The target is a bacterial transcriptional regulator of the Rrf2 family, possibly a single domain of it. The site on it combines helices, a short strand and neighbouring loops, with charged side chains set among a few hydrophobic ones.

Target sequence: MRLSSKGRYGVRAMLDVAVHEGIGPVSVKSISQREGISLNYLEQIFNQLRKAGLVKSVRGPGGGFLLSLRAREIKIMDIMKALKEAVTPVYCLDNKKKAHCKYITDCSPRLLWRELGDKIKEVLEKTSLEDLLEKSRKTSSLSQPETNTSFKFKERIK

The binder began as this 118-residue nanobody: QVQLVESGGGLVRPGGSLRLSCAASGSNVIFSYMGWYRQAPGKQRELVARILITGSPSYADSVKGRFTISRDNAKNAVYLQMNSLKPEDTAVYYCNALSQDDQGPEYWGQGTQVTVSS

Structure prediction before any mutation:
Amino acid sequence: MRLSSKGRYGVRAMLDVAVHEGIGPVSVKSISQREGISLNYLEQIFNQLRKAGLVKSVRGPGGGFLLSLRAREIKIMDIMKALKEAVTPVYCLDNKKKAHCKYITDCSPRLLWRELGDKIKEVLEKTSLEDLLEKSRKTSSLSQPETNTSFKFKERIK
Amino acid sequence: QVQLVESGGGLVRPGGSLRLSCAASGSNVIFSYMGWYRQAPGKQRELVARILITGSPSYADSVKGRFTISRDNAKNAVYLQMNSLKPEDTAVYYCNALSQDDQGPEYWGQGTQVTVSS
């Protein structure tokens, strides 16, 4: 099971807006520079996020995005739905892809995957963008004595 | 011109139920979200519930488990089922919607009174 890059980048982009919007609208260019995500890809992501009501665009040369809701009101599942990300562990749990699974009548493994899928949805539905902000602040505080680039380090290893 | 028209408010006893409705008139505007705010006398307007075009709801902590928001995209309408009403739910309830258009405006209804009292 794997979230697509769109889902991962969508969450990172929304978190970046939440961190920086206090000074004003957050430009897609600035997010691209901070997060290492291509500008074209972010523009596609932000168009979907705006259409779903998670961000508002601001006109002008210094334009950008603001959250349309408070960070505590934005669930990670909202971001996944806005980006049309499937969050099921296997194809046969995705109602849109049910016809592709030859083994849909295999009750035992399917029950396991259903339970896993339900737990994933529960976590995403209960986790807010504010929860991630709080975790990010604690992680940054704990790692201040060292340069912590855990997302950066993970990308280097890959 | 888009107008949001609320209905379904009224007087109800504690523990009772009401269903608020709000419909947009005279427009083909698509809303990225629709929702409900409320304002009690002397208090600031507060979010009650909001539902995204994706169907994802969000609720204020004070109403979770008692209120249910839903929307009908074909009718351009939003509904609030309010169960187990308390005197603290007494307020004017306002329909709210955000246009999906780039730079699109936010719309507000004129409000409907909900009173919960013996």

The structures and binding effects described here were all predicted by computation, and none was measured. Residues are numbered sequentially along each chain, without an antibody scheme. Target residues are always marked as such, and all others belong to the binder. Each design was made from, and compared with, the best one so far, called the incumbent.

The first design carried Ser58Asn and Gly104Gln, and it was predicted to bind better than the starting nanobody. In CDR2, Ser58 had only grazed target Glu73, whereas asparagine lay against it and hydrogen-bonded to its backbone. In CDR3, Gly104 had made no lasting contact. Glutamine packed against target Arg50 and Lys56 and hydrogen-bonded to the backbone of target Val55 and Ser57, as well as to that serine's side chain. An amide can both donate and accept hydrogen bonds, which plausibly suits an exposed strand. Neither mutation could be credited alone, and both were carried forward.

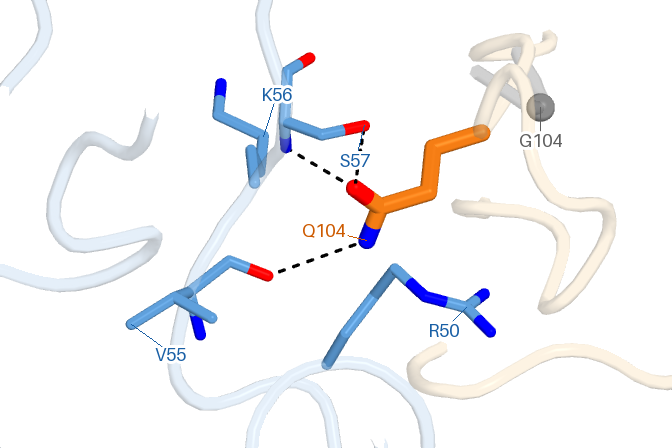
Gly104Gln beside target Arg50, Val55, Lys56 and Ser57, with the old residue in gray, the new one in orange and target residues in blue. Throughout, dashed lines are the polar contacts of just the one model drawn; the text follows the consensus of the predictions, so the two can differ.

Swapping in Arg50Leu and Gln104Tyr gave a much weaker predicted binder. Leucine kept the contact that Arg50, in CDR2, had made with target Leu69. Tyrosine, however, found no stable partner, so the glutamine's hydrogen bonds to the strand disappeared. That loss probably mattered, although the removal of the arginine may have contributed. The incumbent stayed.

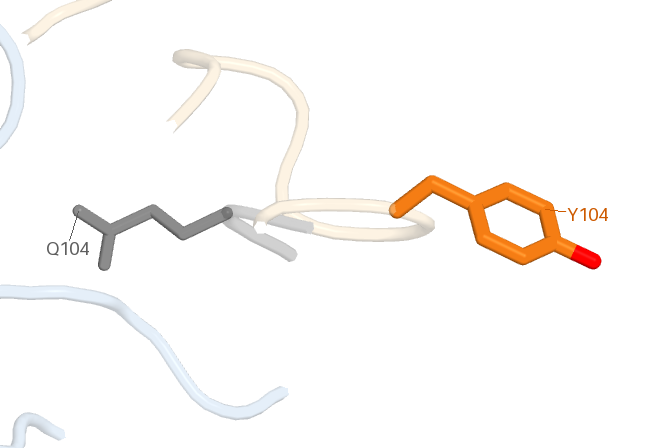
Gln104Tyr, with the old binder laid onto the new pose and no target residue near enough to draw.

With Tyr33His and Arg50Tyr, predicted binding weakened sharply. Tyr33, in CDR1, had lightly touched target Gly53, Lys56 and Ser68, while Arg50 had rested on target Leu69. The variant could not be placed reliably on the target, so no new contacts were available to explain the result. Both mutations were dropped.

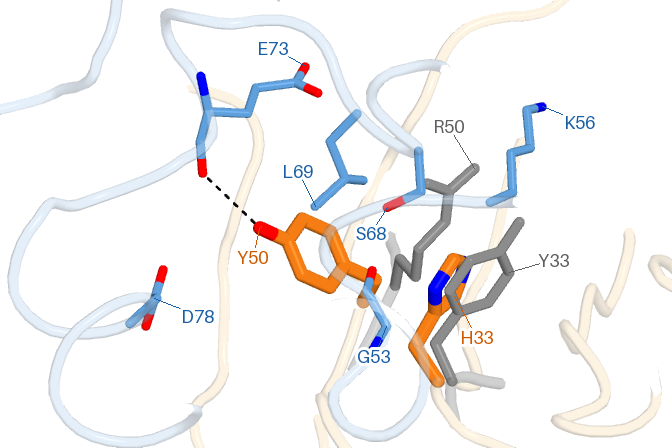
Arg50Tyr and Tyr33His among target Gly53, Lys56, Ser68, Leu69, Glu73 and Asp78.

For Leu52Ala and Asn58Pro, modelled binding deteriorated greatly relative to the incumbent. Leu52 had skimmed target Ala52, Gly53, Leu54 and Leu69, and Asn58 had bonded to the backbone of target Glu73. The new arrangement was uncertain. Alanine offers less hydrophobic surface, and proline removes the side-chain amide while constraining the backbone, so either could have hurt.

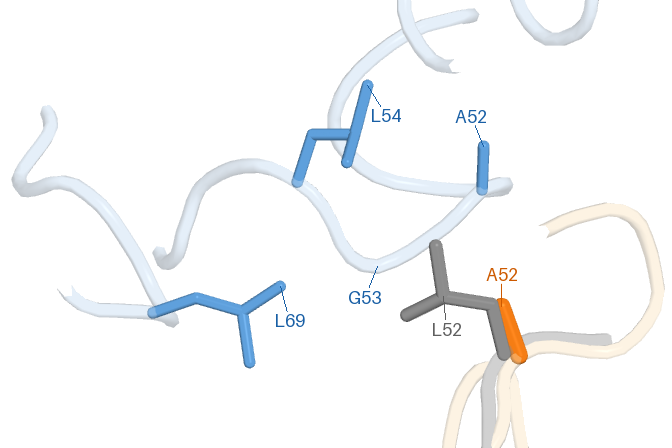
Leu52Ala, laid onto the earlier design's pose, near target Ala52, Gly53, Leu54 and Leu69.

The variant with Ser56Lys and Gln100Thr was predicted to bind far worse. Ser56 had hydrogen-bonded to target Asp78. Gln100 had bonded through its backbone to target Arg50, and had both packed against target Lys51 and bonded to its backbone. No dependable pose emerged. Threonine may have been too short to replace glutamine, and lysine may have fitted poorly on a surface that already bore lysines.

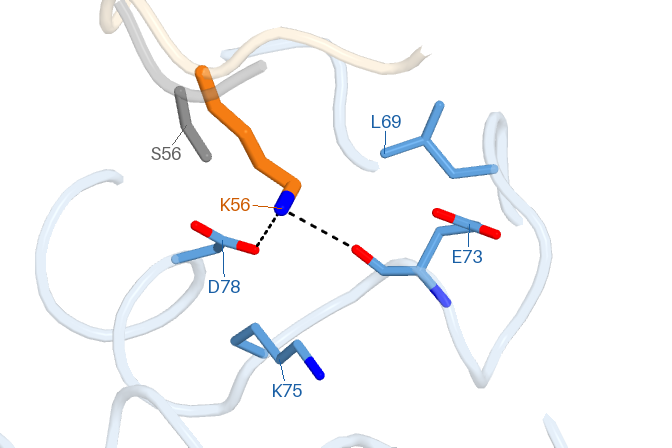
Ser56Lys with target Leu69, Glu73, Lys75 and Asp78.

Introducing Ile53Tyr and Thr54Val left the nanobody a much weaker binder in the prediction. Both original CDR2 residues had brushed target Ala52, and Ile53 had also brushed target Lys51. These faint contacts did not explain so large a loss, and the variant's position on the target was unresolved. The incumbent was kept.

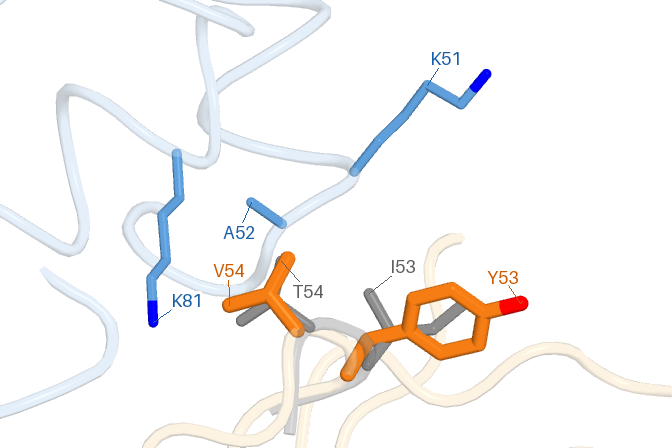
Thr54Val and Ile53Tyr near target Lys51, Ala52 and Lys81.

With Asn58Phe and Gln103Ser, predicted binding improved. Phenylalanine gave up the hydrogen bond to the backbone of target Glu73 but lay against both target Glu73 and Lys75. Such residues are charged only at their tips, and their carbon stems can support an aromatic ring. Nearby, Arg50 took up a bond to the backbone of target Glu73 and formed a salt bridge with target Asp78, while framework Leu47 came against target Glu73.

In CDR3, the shorter Ser103 nearly lost the contact that glutamine had made with target Arg59, and Asp102 lost its salt bridge to target Arg50. The gain therefore seemed to lie around CDR2, though the mutations were not tested separately. This design became the incumbent.

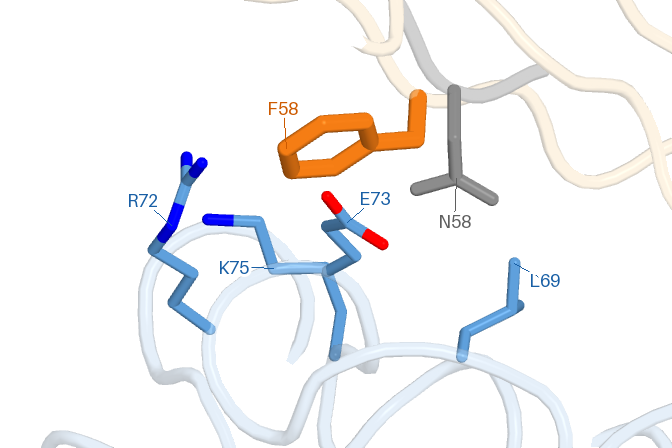
Asn58Phe beside target Leu69, Arg72, Glu73 and Lys75.

For Pro57Ile and Phe58Ser, computed binding fell below the incumbent's. Position 57 made no sustained contact before or after. Ser58 touched target Leu69 and Glu73 and hydrogen-bonded to the latter, but lacked the ring's contact with target Lys75. The binder shifted, gaining bonds from Ser32 to the backbone of target Arg50 and Lys51, while Leu47 and Arg50 lost their hold on target Glu73. The new hydrogen bonds apparently did not repay these losses, and the design was set aside.

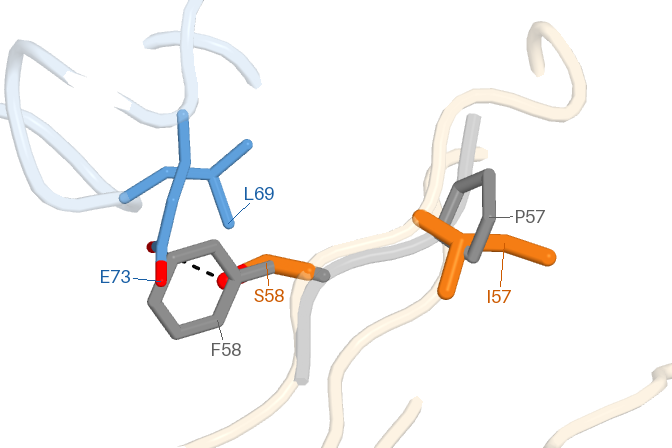
Phe58Ser and Pro57Ile with target Leu69 and Glu73, the old binder laid onto the new pose.

The Tyr33Leu and Pro105Ile variant was predicted to bind the target better. Tyr33 had by now been lying against target Gly53 and Leu69. Leucine kept only the contact with target Leu69, a natural pairing of aliphatic side chains. Position 105 had no steady partner as either residue, yet CDR3 changed around it: Leu98 regained target Lys56, and Asp102 and Gln104 regained their contacts with target Arg50, although Asp102 lost a bond to target Ser57. Either a smaller residue at 33 or release of the proline's constraint could have let the loop settle. Both mutations entered the incumbent.

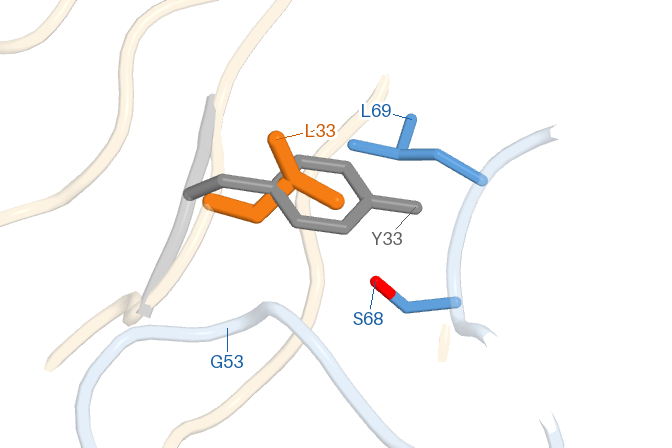
Tyr33Leu next to target Gly53, Ser68 and Leu69.

Swapping in Arg50Asn and Phe58Asn produced a weaker predicted binder. Arg50 had packed against target Leu69, bonded to the backbone of target Glu73 and paired with target Asp78. The short, neutral asparagine scarcely reached the first two and could form no salt bridge. Asn58 still met target Glu73 but not target Lys75. Ser56 recovered a hydrogen bond to target Asp78, seemingly too little compensation, and neither mutation was kept.

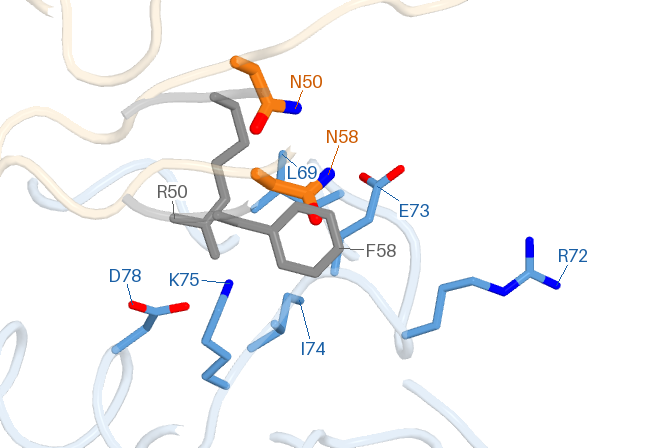
Arg50Asn and Phe58Asn among target Leu69, Glu73, Lys75 and Asp78.

With Leu33Tyr and Phe58Ser, modelled binding weakened greatly. Tyrosine rested on target Leu69 as leucine had, but serine kept only a glancing contact with target Glu73 and Lys75. Gln104 also lost its bond to the backbone of target Val55. The missing ring was a likely cause, and the bulkier residue at 33 may have added to the cost.

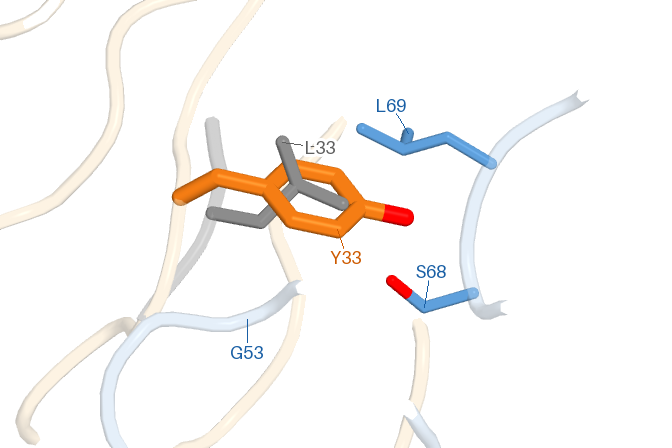
Leu33Tyr beside target Gly53, Ser68 and Leu69.

For Leu33Tyr paired with Phe58Thr, predicted binding fell far below the incumbent's. Here tyrosine left target Leu69 to pack against and hydrogen-bond with target Lys56. Threonine touched target Glu73 alone. Leu47 lost its contact with that glutamate, and Arg50 lost its bonds to target Glu73 and Asp78. This suggested that Phe58 helped to position its neighbours, besides making contacts of its own.

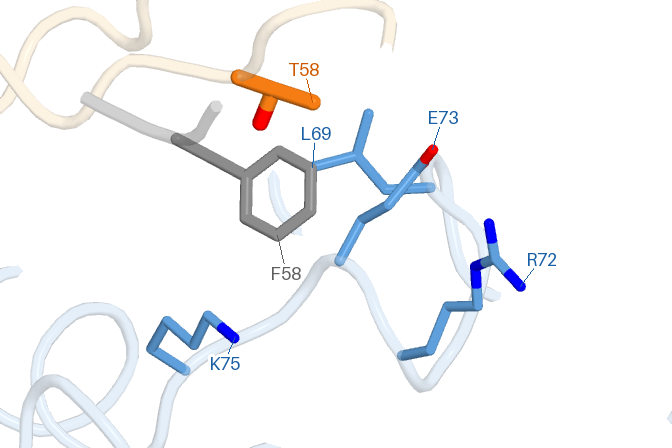
Phe58Thr with target Leu69, Arg72, Glu73 and Lys75.

The design bearing Leu33Trp and Phe58Ser was computed to bind far worse. Tryptophan kept target Leu69 and added packing and a hydrogen bond at the backbone of target Gly53, while serine hardly reached target Glu73. Arg50 switched its salt bridge from target Asp78 to target Glu73, and Leu52 came away from target Leu54. Extra contacts at one position thus coincided with losses across CDR2, and the incumbent stood.

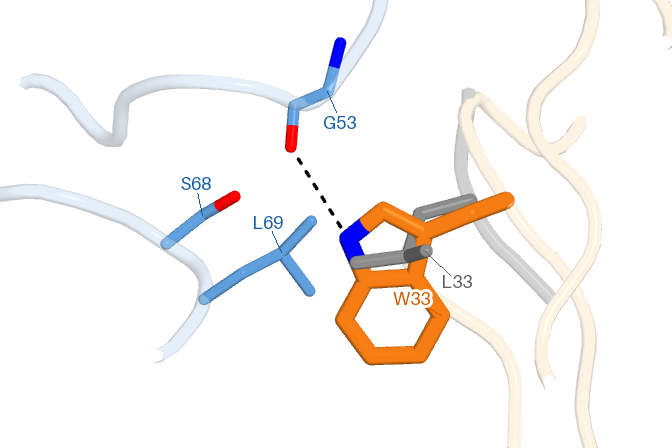
Leu33Trp near target Gly53, Ser68 and Leu69.

Putting in Thr54Trp and Asp102Tyr made a much weaker predicted binder. Thr54 had leaned on target Lys81, and tryptophan spread further, over target Ala52, Asp78 and Ala82, while Ile53 lost target Ala52. Tyr102 lay against target Arg50 but could not reproduce the aspartate's salt bridge. The lost charge pair, crowding in CDR2, or both may have outweighed the broader contact.

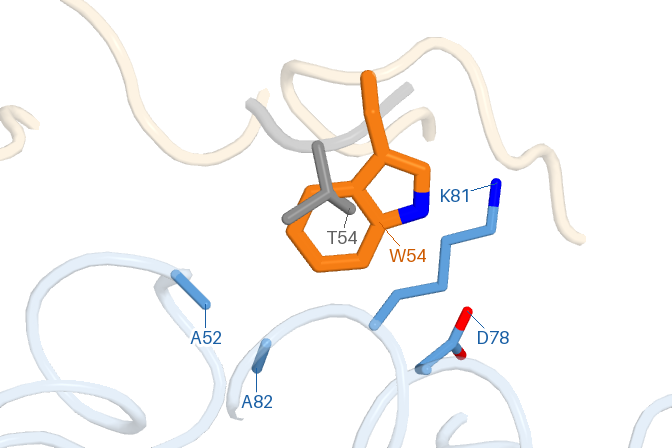
Thr54Trp among target Ala52, Asp78, Lys81 and Ala82.

With Ser56Lys and Phe58Ser, expected binding dropped steeply. Ser56 had sat just within reach of target Asp78 and Lys81, and Phe58 had covered target Glu73 and Lys75. The variant had no trustworthy pose. Each mutation had already appeared in a losing design, but always with a partner, so their shares remained unknown.

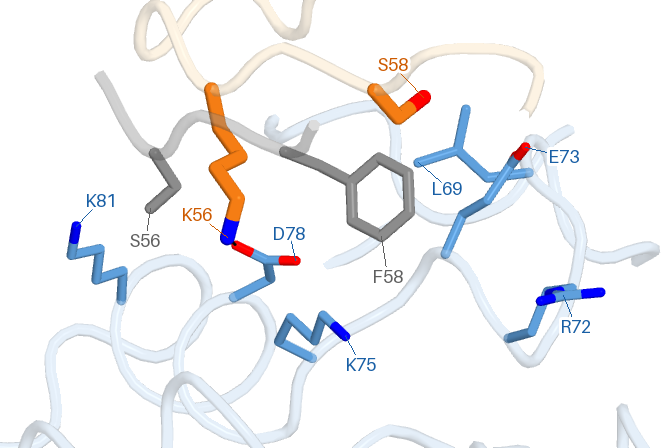
Phe58Ser and Ser56Lys near target Glu73, Lys75, Asp78 and Lys81.

For Leu33Thr and Gln104Asp, modelled binding deteriorated severely against the incumbent. Leu33 had contacted target Leu69, and Gln104 had bonded to the strand at target Val55 and Ser57. The new contacts could not be established. Aspartate might look attractive beside target Arg50 and Lys56, but it is shorter than glutamine and its charged side chain cannot donate hydrogen bonds. Threonine may also have offered target Leu69 too little hydrophobic surface.

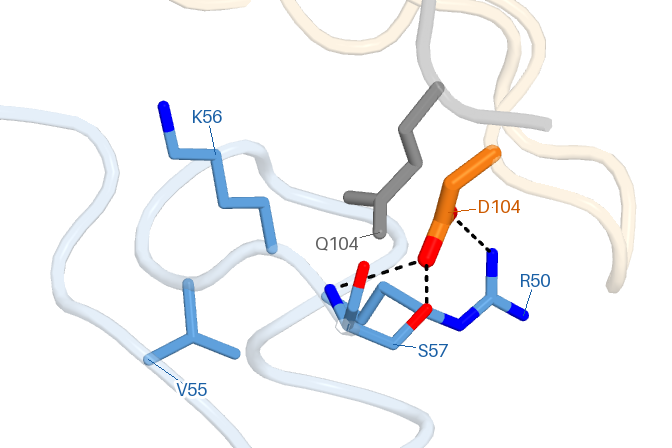
Gln104Asp beside target Arg50, Val55, Lys56 and Ser57.

The Ser32His and Ser103Met variant was predicted to bind much worse. Ser32 had skirted the stretch from target Arg50 to Gly53, and Ser103 had held no persistent contact. Both replacements were larger, so crowding was possible, but without a reliable structure the cause stayed open.

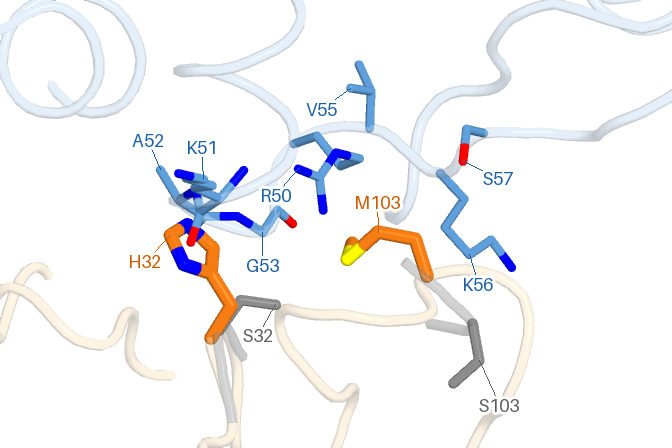
Ser32His and Ser103Met, laid onto the earlier design's pose, with target Arg50 to Gly53 and Val55 to Ser57.

Swapping in Ile53Trp and Asp102Gln gave a weaker binder in the prediction. Tryptophan kept the isoleucine's contact with target Ala52, and the two backbones formed a hydrogen bond. Gln102 bonded through its backbone to target Arg59, but the salt bridge to target Arg50 was gone. Leu98 also lost target Lys56, and Gln104 lost its bond to target Val55. Together with the tyrosine variant, this suggested a value for negative charge at 102, and the incumbent was retained.

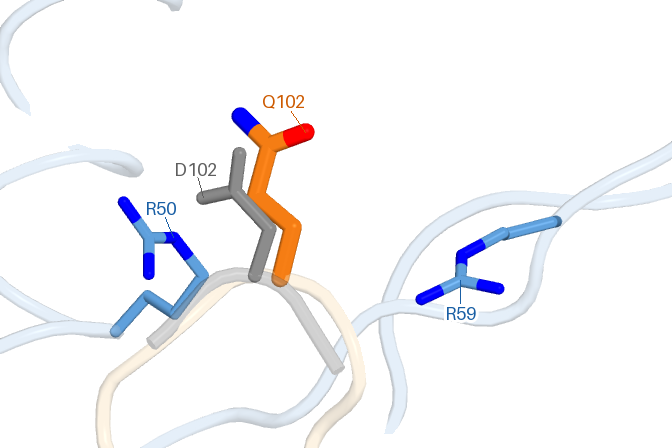
Asp102Gln with target Arg50 and Arg59.

The best design overall was the one that introduced Tyr33Leu and Pro105Ile. It also differed from the start by Ser58Phe, Gln103Ser and Gly104Gln, and it was predicted to bind far better than the starting nanobody, with a confidently modelled interface.

Final sequence: QVQLVESGGGLVRPGGSLRLSCAASGSNVIFSLMGWYRQAPGKQRELVARILITGSPFYADSVKGRFTISRDNAKNAVYLQMNSLKPEDTAVYYCNALSQDDSQIEYWGQGTQVTVSS

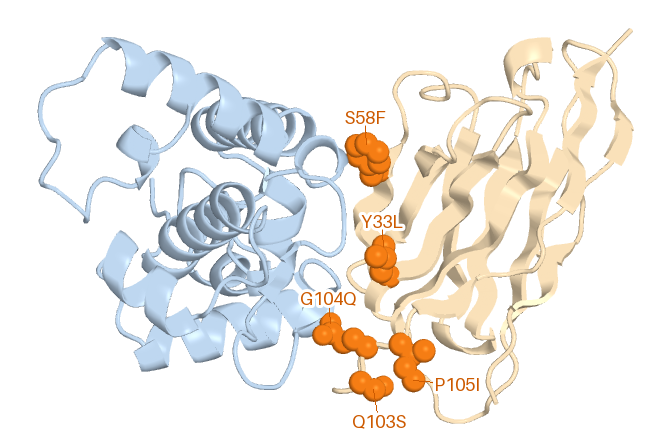
The whole final complex, with the target in pale blue, the binder in pale orange and the side chains that differ from the start as orange spheres.

The predictions favored a binder that held two neighbouring parts of this target. At the first, they favored an aromatic ring at 58 across target Glu73 and Lys75, supported by Leu47, and a long, positive Arg50 reaching target Asp78 and the backbone of target Glu73. Medium-sized side chains completed this patch: Leu33 on target Leu69, Leu52 on target Leu54, Ile53 on target Ala52 and Thr54 on target Lys81. At the second, they favored a largely polar CDR3, with the amide of Gln104 bonding to target Val55 and Ser57, an acidic Asp102 facing target Arg50, Gln100 engaging target Arg50 and Lys51, and Leu98 against target Lys56.

Because mutations came in pairs, these preferences remained inferences. The predictions disfavored designs that traded Phe58 for a small polar residue, removed the charge at 50 or 102, replaced the glutamine at 100 or 104, put lysine at 56, or added bulky rings at 32, 33, 53 or 54, even where those rings made new contacts.